Fitting a nanobody to an archaeal toxin-antitoxin protein

A glutamate on a helix of the target sits in the middle of this binding site, at the head of a strongly acidic stretch. The target is a protein from unclassified Candidatus Nanohaloarchaea, annotated as the cytotoxic translational repressor of a toxin-antitoxin stability system, and the binder is a nanobody. Every structure and every shift in binding described here comes from computation, with nothing measured.

Target sequence, possibly a single domain: MNYSFKETAKNSLEELDVDEVKEILRLIEEMIEEGFSHPKVKMIKERNGDWVYRLKVDRENTNHRVFLDYVEGDIKILDIMHRDVAYEGKYGNG

Starting nanobody: QVQLVESGGGLVQAGGSLRLSCAASGFILSDASSRWYRQAPGKEREWVAAITSGGGSTYYADSVKGRFTISRDNAKNTVYLQMNSLKPEDTAVYYCNVLQIDYSGRLDDYWGQGTQVTVSA

In silico complex, binder last:
């Protein structure tokens, strides 16, 4: 599987501490290797009713949620948010 | 070869100001996230500020918000940290850091050698 970032997700990484970025990227690559059966991956329902995959990144100094789609064999990273705010908007249980 | 050279450090009294510069060569700063870090003796390195690629959104650690300003001059390929209202707690070696992430997740990071800032009471 190949993956790419939407501009918003790439920008989210650019604001973070370098060690947080490296850990998030490491977990994304681990998910790519293992597929959607990876234990940190779950499908969730967006507030608007659409389905999205969510990768949990929970390490001592890095606590983020990665939201992504799988379309025609490719993974698109949609948003990367700190866990404390990740479910306040479109990805919350509305 | 990418090189980042910091300058502008020195000794300053509390309440004073300094402007740090980080000049880049072998790389175009507007293509990457530029950051400032600091490390005081016996402490872990601390992220201070970032300016993103392209349009240049800026972000700050809580300890420096309202006192420090990061900016980038693309024509000079240089990133700056304007430090106002300096406190003894700001004493540290300040490092320039550049982080490039492409749309495919390839990451490169580069570091300068640092410049000392000392704030006396």
């Amino acid at each position: 599987m190949n993956y790419s970032f939407k501009e918003t997700a790439k920008n989210s990484l650019e604001e973070l501490d370098v060690d947080e970025v490296k850990e998030i990227l490491r977990l994304i690559e681990e998910m790519i290797e293992e597929g959607f059966s990876h234990p940190k991956v779950k499908m969730i329902k967006e507030r608007n009713g659409d389905w999205v995959y969510r990768l949990k990144v929970d390490r001592e100094n890095t606590n983020h949620r990665v939201f992504l789609d799988y379309v025609e064999g490719d993974i698109k990273i949609l948003d990367i948010m700190h866990r404390d705010v990740a479910y306040e908007g479109k990805y919350g249980n509305g | 070869q990418v090189q980042l050279v910091e300058s502008g450090g020195g000794l300053v009294q509390a309440g004073g100001s300094l402007r740090l510069s980080c000049a880049a060569s072998g790389f175009i700063l507007s293509d990457a996230s530029s950051r400032w870090y600091r490390q005081a003796p016996g402490k872990e390195r601390e992220w201070v500020a970032a300016i993103t690629s392209g349009g240049g959104s800026t972000y700050y650690a809580d300890s420096v918000k309202g006192r420090f300003t990061i900016s980038r001059d693309n024509a000079k390929n240089t990133v700056y940290l304007q430090m106002n209202s300096l406190k003894p707690e700001d004493t540290a070696v300040y490092y320039c850091n550049v982080l490039q992430i492409d749309y495919s997740g390839r990451l490169d990071d580069y570091w300068g050698q640092g410049t000392q800032v000392t704030v006396s009471a």

Numbering is sequential along each chain, without an antibody scheme. All target residues named here are numbered 32 or below, and all nanobody residues 33 or above.

That central glutamate is Glu14, held by the nanobody's Ser33, Thr52 and Ser53. Framework residues meet the target's Asp17, Val18 and Asp19, while the CDR3 loop crosses Val21, Lys22 and Leu25 and reaches a strand at Phe5. Each mutant is built on the best design so far, the current lead, and compared with it.

What do G54S and S104N do? Gly54 in CDR2 has no lasting contact with the target, and Ser104 in CDR3 only grazes Tyr3 and Phe5. The mutant ranks about level with the starting design and is set aside. Ser54 hydrogen-bonds to Glu7 and Asn11, and Asn104 to the Tyr3 backbone. Such bonds may do little more than replace bonds to water.

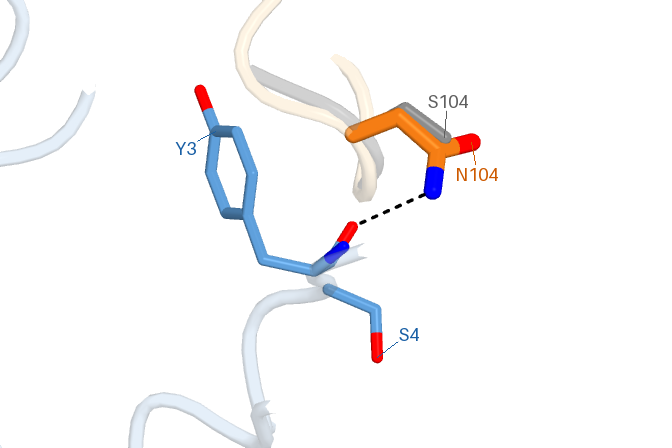
S104N near the target's Tyr3 and Ser4, with the old side chain gray, the new one orange and target residues blue. In every panel, a dashed line is a polar contact in that particular model; the description keeps to bonds found in a majority of the models.

What about S104G, which removes the serine side chain beside Tyr3 and Phe5? This is expected to hurt. Gly104 skims the same residues, so contacts do not explain the drop. Glycine may leave the loop too flexible.

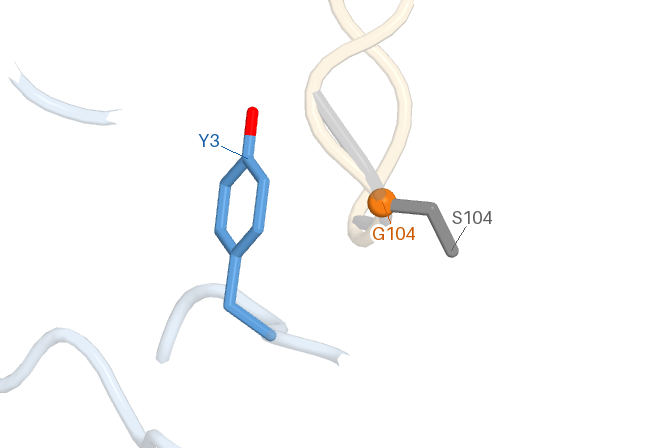
S104G beside the target's Tyr3.

How does the nanobody take T52V, D102L and G105A? Thr52 rests against Glu14, while in CDR3 Asp102 brushes Phe5 and Lys10, and Gly105 brushes Tyr3, Phe5 and Leu25. The mutant ranks lower. Val52 stays on Glu14, Leu102 finds no partner, and Ala105 gains contact with Tyr3, Leu25 and Glu29. However, the nanobody's Tyr103 loses its backbone hydrogen bond to Phe5 and its packing against Glu7 and Lys10, which may outweigh the gains.

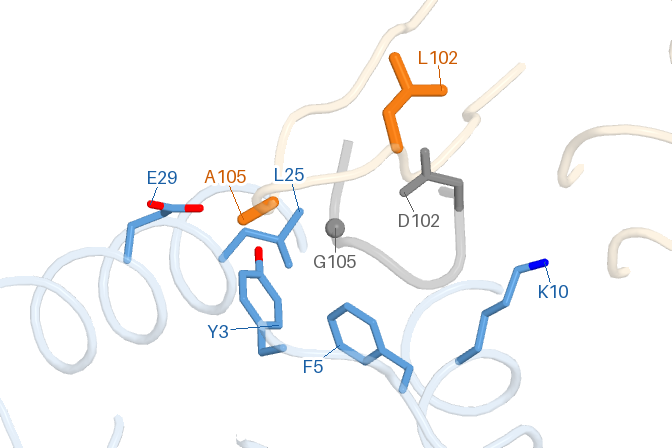
G105A and D102L with the target's Tyr3, Phe5, Lys10, Leu25 and Glu29.

What happens with S104N, L107I and D109E, all in CDR3? Ser104 lies loosely by the strand, Leu107 covers Val21, Lys22 and Leu25, and Asp109 touches Val18 and forms a salt bridge with Lys22. The combination is superior by the score and becomes the current lead. Asn104 hydrogen-bonds with Tyr3, Ile107 touches only Lys22, and Glu109 keeps the salt bridge. Arg35 in CDR1 also reaches Val18 and the Leu13 backbone. A better-seated loop is plausible, but no single mutation can take the credit.

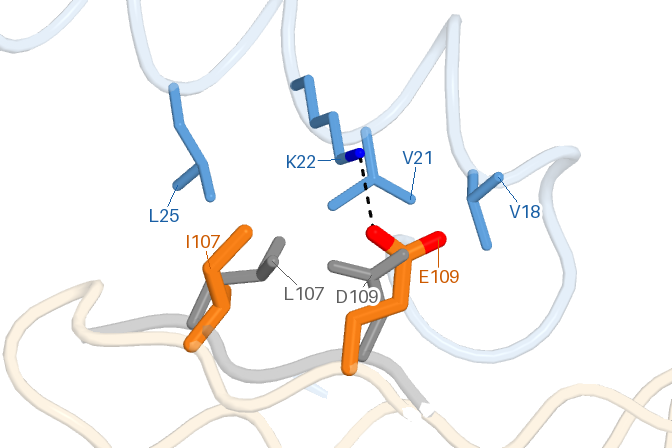
L107I and D109E facing the target's Val18, Val21, Lys22 and Leu25.

Does Y59R change anything? Tyr59 in CDR2 leans on Glu15 and hydrogen-bonds to it. The mutation is expected to help, and it joins the current lead. Arg59 forms a salt bridge with Glu15, and nearby Ser57 now hydrogen-bonds to that glutamate too. The gain may come from a better polar fit around Glu15 once the ring is gone, as much as from the charge.

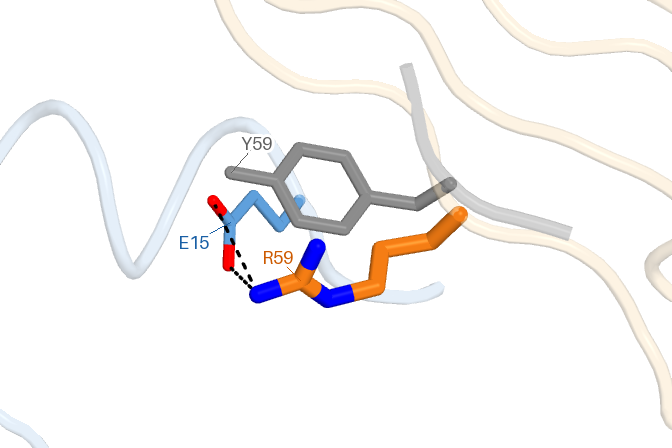
Y59R next to the target's Glu15.

What does G54S do alone, at a glycine that still has no partner? The ranking hardly moves, and Gly54 stays. This time the serine makes no persistent contact, although the backbone of Ile101 gains a hydrogen bond to Lys10. The serine's earlier bonds were probably not dependable.

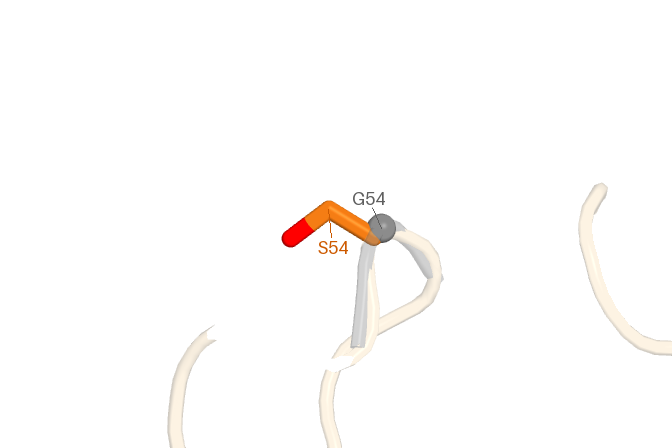
G54S, with no target residue close enough to draw.

How do L99I, Y103P and G105V affect CDR3? Leu99 sits on Val21, and Gly105 is just within reach of the target. Tyr103 lies against Phe5, Glu7 and Lys10, hydrogen-bonding to Glu7 and the Phe5 backbone. This mutant ranks far lower. Ile99 shifts to Val18, Val105 touches nothing consistently, and Pro103 merely skims the strand. Proline has neither an aromatic ring nor a backbone NH, making it a likely contributor.

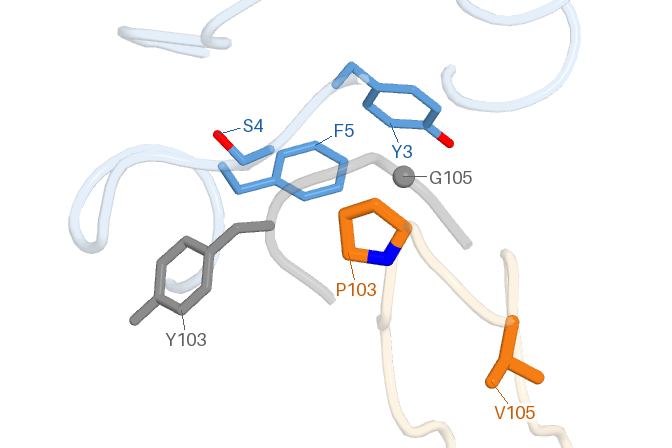
Y103P and G105V near the target's Tyr3, Ser4 and Phe5, with the old binder laid onto the new pose.

And Y103W, N104F and E109R? These replace the tyrosine at Phe5, the asparagine bonded to Tyr3 and the glutamate paired with Lys22. The result is far inferior by the score, and the model cannot place the nanobody reliably. New contacts are therefore unknown, though bulky rings could crowd the strand and arginine could repel Lys22.

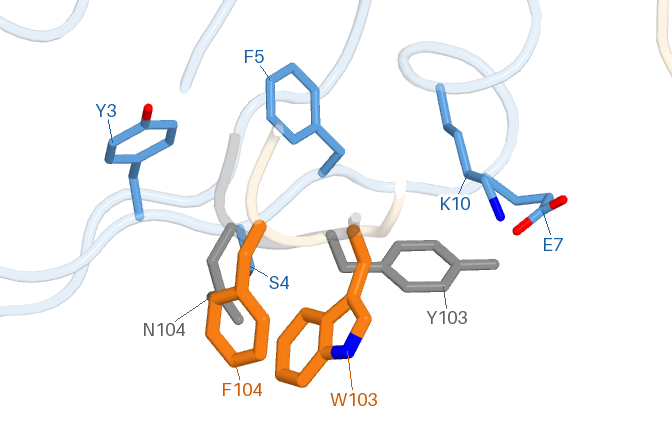
Y103W and N104F with the target's Tyr3, Ser4, Phe5, Glu7 and Lys10.

What if D102L and E109I turn two acids hydrophobic? Asp102 has only glancing contact with Phe5 and Lys10, whereas Glu109 pairs with Lys22. The pair is expected to hurt badly. Ile109 touches Lys22 but cannot form a salt bridge, and Leu102 has no partner. Tyr103 also loses its hydrogen bonds to Phe5 and Glu7. Its hold weakened in the earlier D102L mutant too, so Asp102 may help shape the loop.

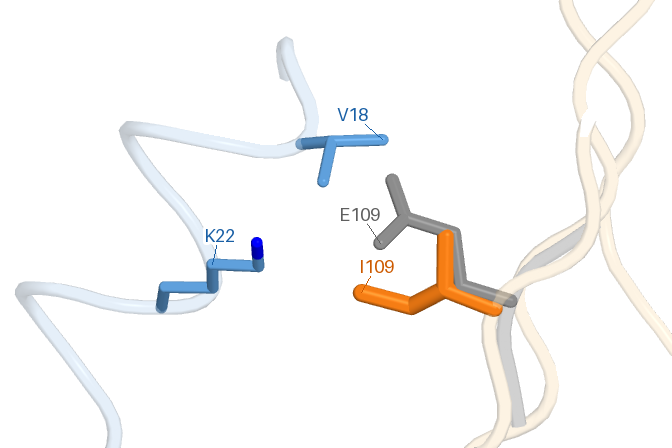
E109I beside the target's Val18 and Lys22.

Where do S57P, I101T and I107R lead? Ser57 hydrogen-bonds to Glu15, Ile101 rests on Leu13, and Ile107 lies along Lys22. The mutant falls far below the current lead, with no trustworthy bound structure. Proline could distort CDR2, threonine offers Leu13 less hydrophobic surface, and arginine puts like charges together, but these effects cannot be separated.

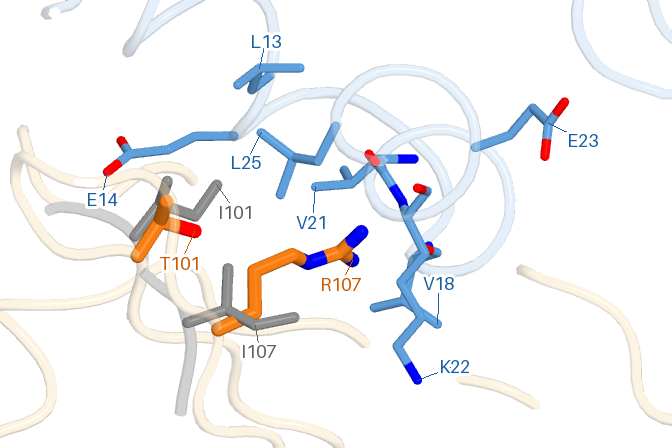
I107R and I101T laid onto the earlier design's pose, near the target's Leu13, Glu14, Val18, Val21, Lys22 and Leu25.

What comes of I51Y, G105L and I107K? Ile51 in CDR2 hardly reaches Glu14, Gly105 hovers by Tyr3, Phe5 and Leu25, and Ile107 contacts Lys22. The design ranks much lower. Tyr51 has no partner, and Lys107 lies against the similarly charged Lys22. Leu105 nestles among Tyr3, Phe5, Ile28 and Glu29, yet Tyr103 loses its bonds to Phe5 and Glu7. As with alanine, filling position 105 may pry the loop out of place.

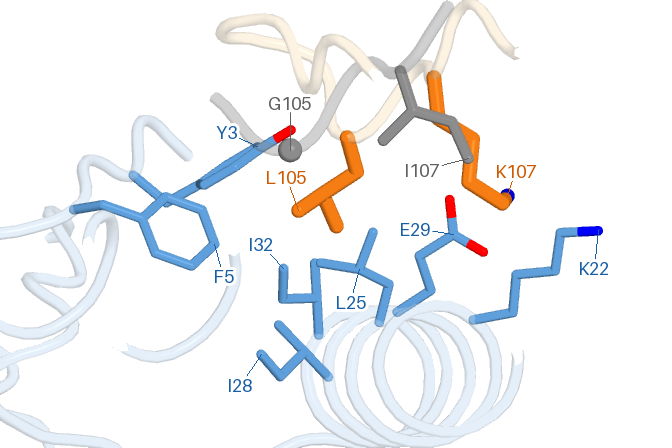
G105L and I107K with the target's Tyr3, Phe5, Lys22, Leu25, Ile28, Glu29 and Ile32.

How do S33D, I51L and S57Y fare? Ser33 in CDR1 touches Glu14, Ile51 is at that residue's fringe, and Ser57 bonds to Glu15. A large loss in binding is predicted, and the position of the nanobody becomes uncertain. Aspartate next to Glu14 could be repelled, and tyrosine may be too large beside Glu15.

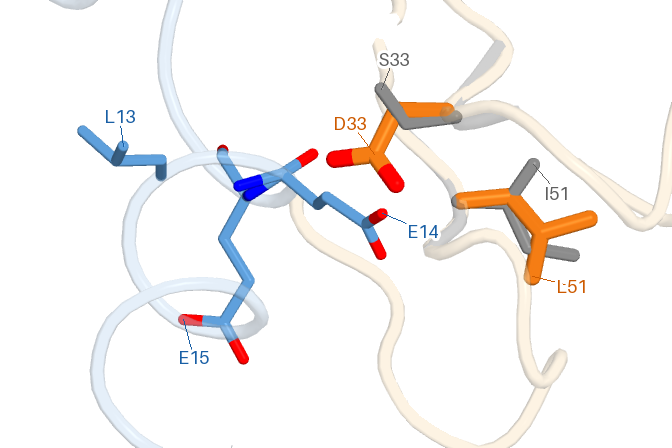
S33D and I51L laid onto the earlier design's pose, by the target's Leu13, Glu14 and Glu15.

What about R35K, I51V and S57G? Arg35 touches Val18 and hydrogen-bonds to the backbone of Leu13, Glu14 and Leu16. Ile51 is peripheral, and Ser57 holds Glu15. The score is much the same, so the current lead stands. Lys35 keeps all of those contacts except Leu13, Val51 has none, and Gly57 only grazes Glu15. Either positive side chain seems to suit the backbone carbonyls where the helix ends, and the Ser57 bond looks dispensable.

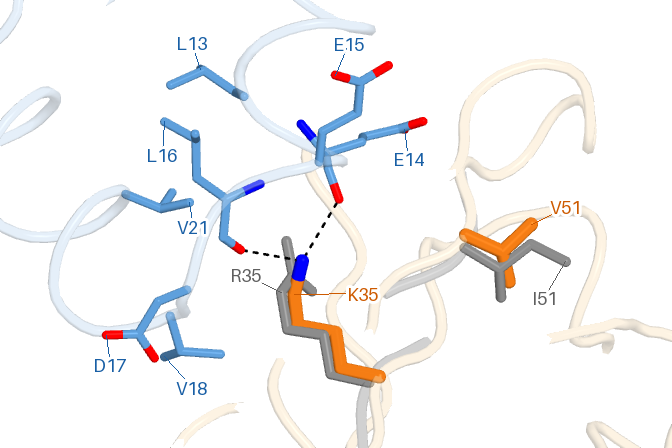
R35K and I51V with the target's stretch from Leu13 to Val18, and Val21.

Do G55R, Q100K and E109D matter? Gly55 in CDR2 and Gln100 in CDR3 make no regular contact, while Glu109 pairs with Lys22. The mutant roughly ties and is not kept. Neither new positive residue engages the target. Asp109 preserves the salt bridge and touches Val18, suggesting that either acid can serve.

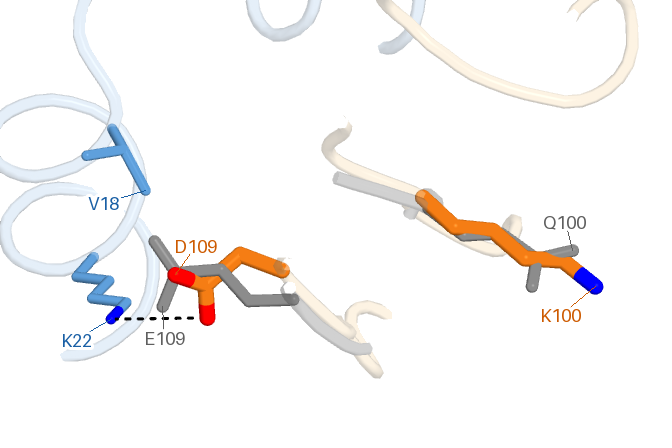
E109D and Q100K, with the target's Val18 and Lys22.

What does G55D do at that same unengaged glycine? The ranking is again essentially unchanged, and the mutation is left out. Asp55 has no partner, and small gains and losses appear elsewhere around Glu14 and Glu15. Position 55 seems to tolerate either charge.

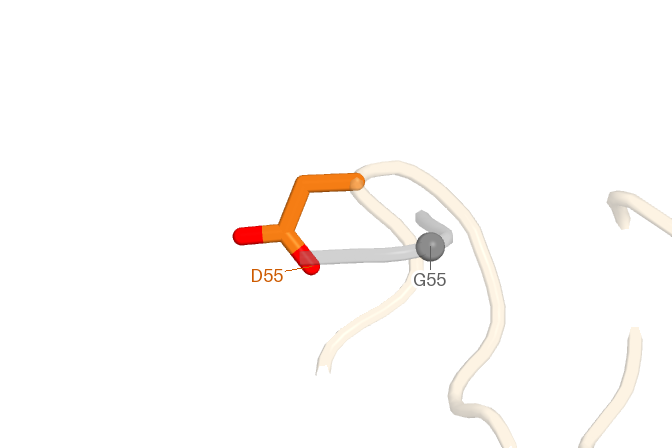
G55D, with the old binder laid onto the new pose and no target residue near enough to draw.

What if R59Y, N104S and E109D restore the starting residues? Arg59 currently pairs with Glu15, Asn104 bonds with Tyr3, and Glu109 pairs with Lys22. The mutant is far inferior by the score. Tyr59 hydrogen-bonds to Glu15, Ser104 keeps only the bond made by its own backbone, and Asp109 retains the salt bridge. Since E109D was tolerated before, positions 59 and 104 are the likelier causes, although these modest contact changes do not explain so large a drop.

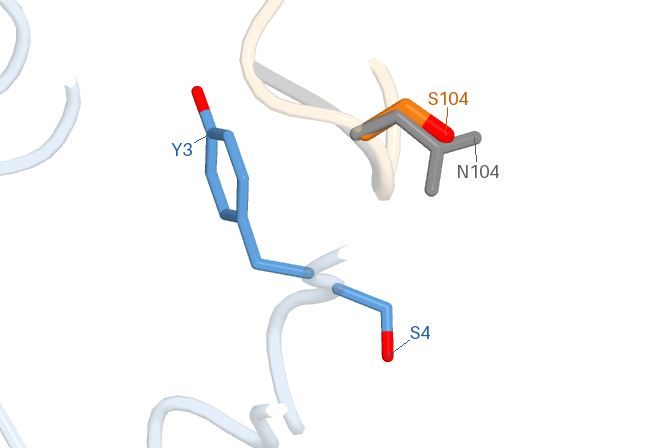
N104S beside the target's Tyr3 and Ser4.

How does R59N compare, replacing the arginine that pairs with Glu15? It ranks about equally, and Arg59 stays. Asn59 rests against Glu15 and hydrogen-bonds to its backbone. The salt bridge thus appears optional, and a polar side chain without tyrosine's ring may be enough.

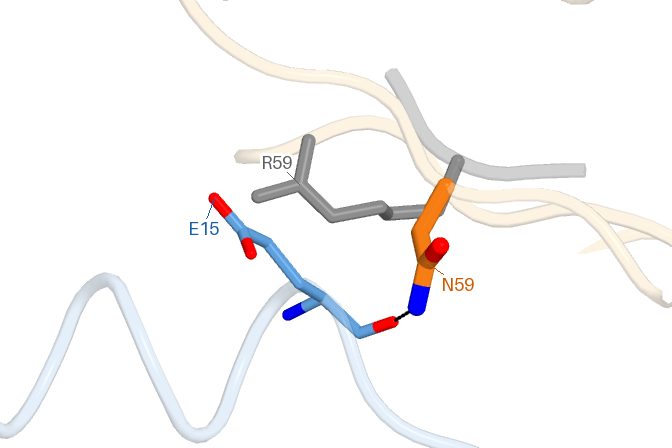
R59N next to the target's Glu15.

What follows from T52K and N97F? Thr52 sits against Glu14, and Asn97, at the base of CDR3, only just reaches Val18. Together they are expected to hurt a great deal. Lys52 moves to Glu15 without forming a salt bridge, and Phe97 presses against Val18. Arg35 loses Leu13 and Val18, and Tyr37 no longer lies against Asp17. The larger side chains may crowd the center of the interface.

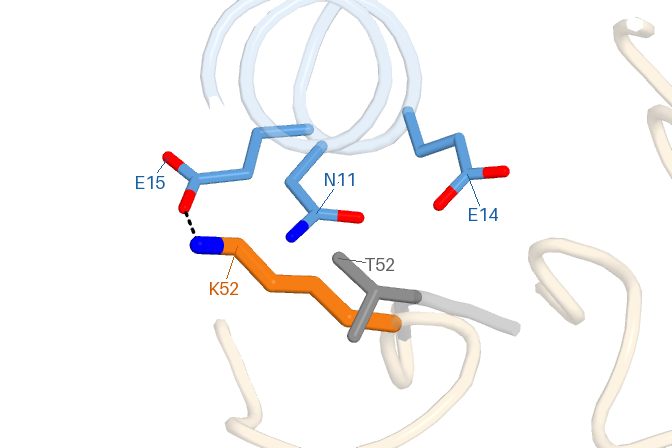
T52K near the target's Asn11, Glu14 and Glu15.

What happens when G55D is paired with Q100Y? Neither Gly55 nor Gln100 has a stable contact with the target. The mutant ranks higher and becomes the current lead. The new side chains make no lasting contact either, but Ser33 bonds to the Glu14 backbone, Thr52 reaches Glu15, and the Ile101 backbone bonds to Lys10. G55D alone made no difference, which points to Tyr100 or the combination. The tyrosine may steady CDR3, though similar contacts arose in mutants that merely tied, so the cause is unclear.

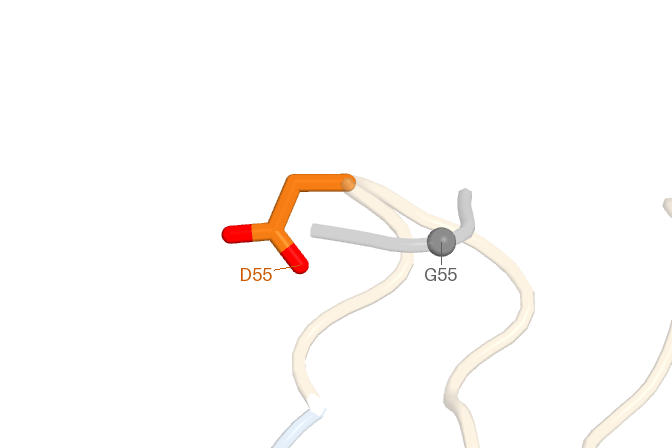
G55D in this mutant, with the old binder laid onto the new pose and no target residue close enough to draw.

This is the best design overall. It carries G55D, Y59R, Q100Y, S104N, L107I and D109E, ranks far above the start, and has a confidently predicted interface.

Final nanobody: QVQLVESGGGLVQAGGSLRLSCAASGFILSDASSRWYRQAPGKEREWVAAITSGDGSTRYADSVKGRFTISRDNAKNTVYLQMNSLKPEDTAVYYCNVLYIDYNGRIDEYWGQGTQVTVSA

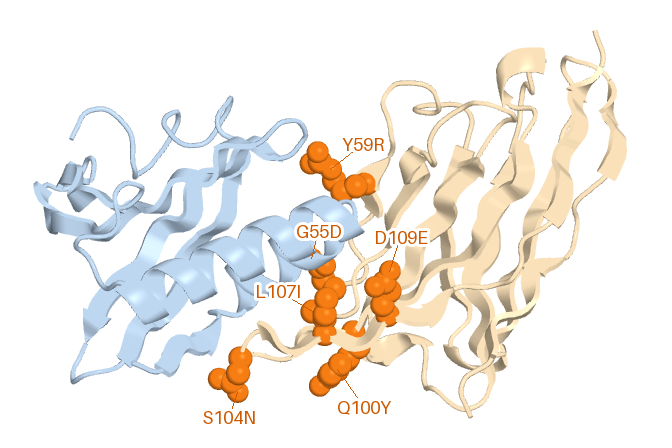
The final complex, with the target pale blue, the nanobody pale orange and side chains that differ from the start as orange spheres.

For this target, the predictions favor small polar residues at nanobody positions 33, 52 and 53 around Glu14, arginine or lysine at 35 for the backbone carbonyls, and arginine or asparagine at 59 beside Glu15. Framework residues Tyr37, Trp47 and Arg45 cover Asp17 and Asp19, though they were never varied. In CDR3, the favored pattern is hydrophobic side chains at 99, 101 and 107 against the target's helices, an acid at 109 for Lys22, and Tyr103 and Asn104 bonded to the strand at Phe5 and Tyr3. Asp102, Gly105 and Tyr100 may provide indirect support.

The features to avoid, mostly inferred from combined mutations, are positive charge facing Lys22, negative charge at 33, bulk at 52 or 97, and glycine at 104. Above all, the predictions favor leaving the Tyr103 backbone bond to Phe5 intact, since every mutant seen to lose it ranks lower, whatever new contacts it gains.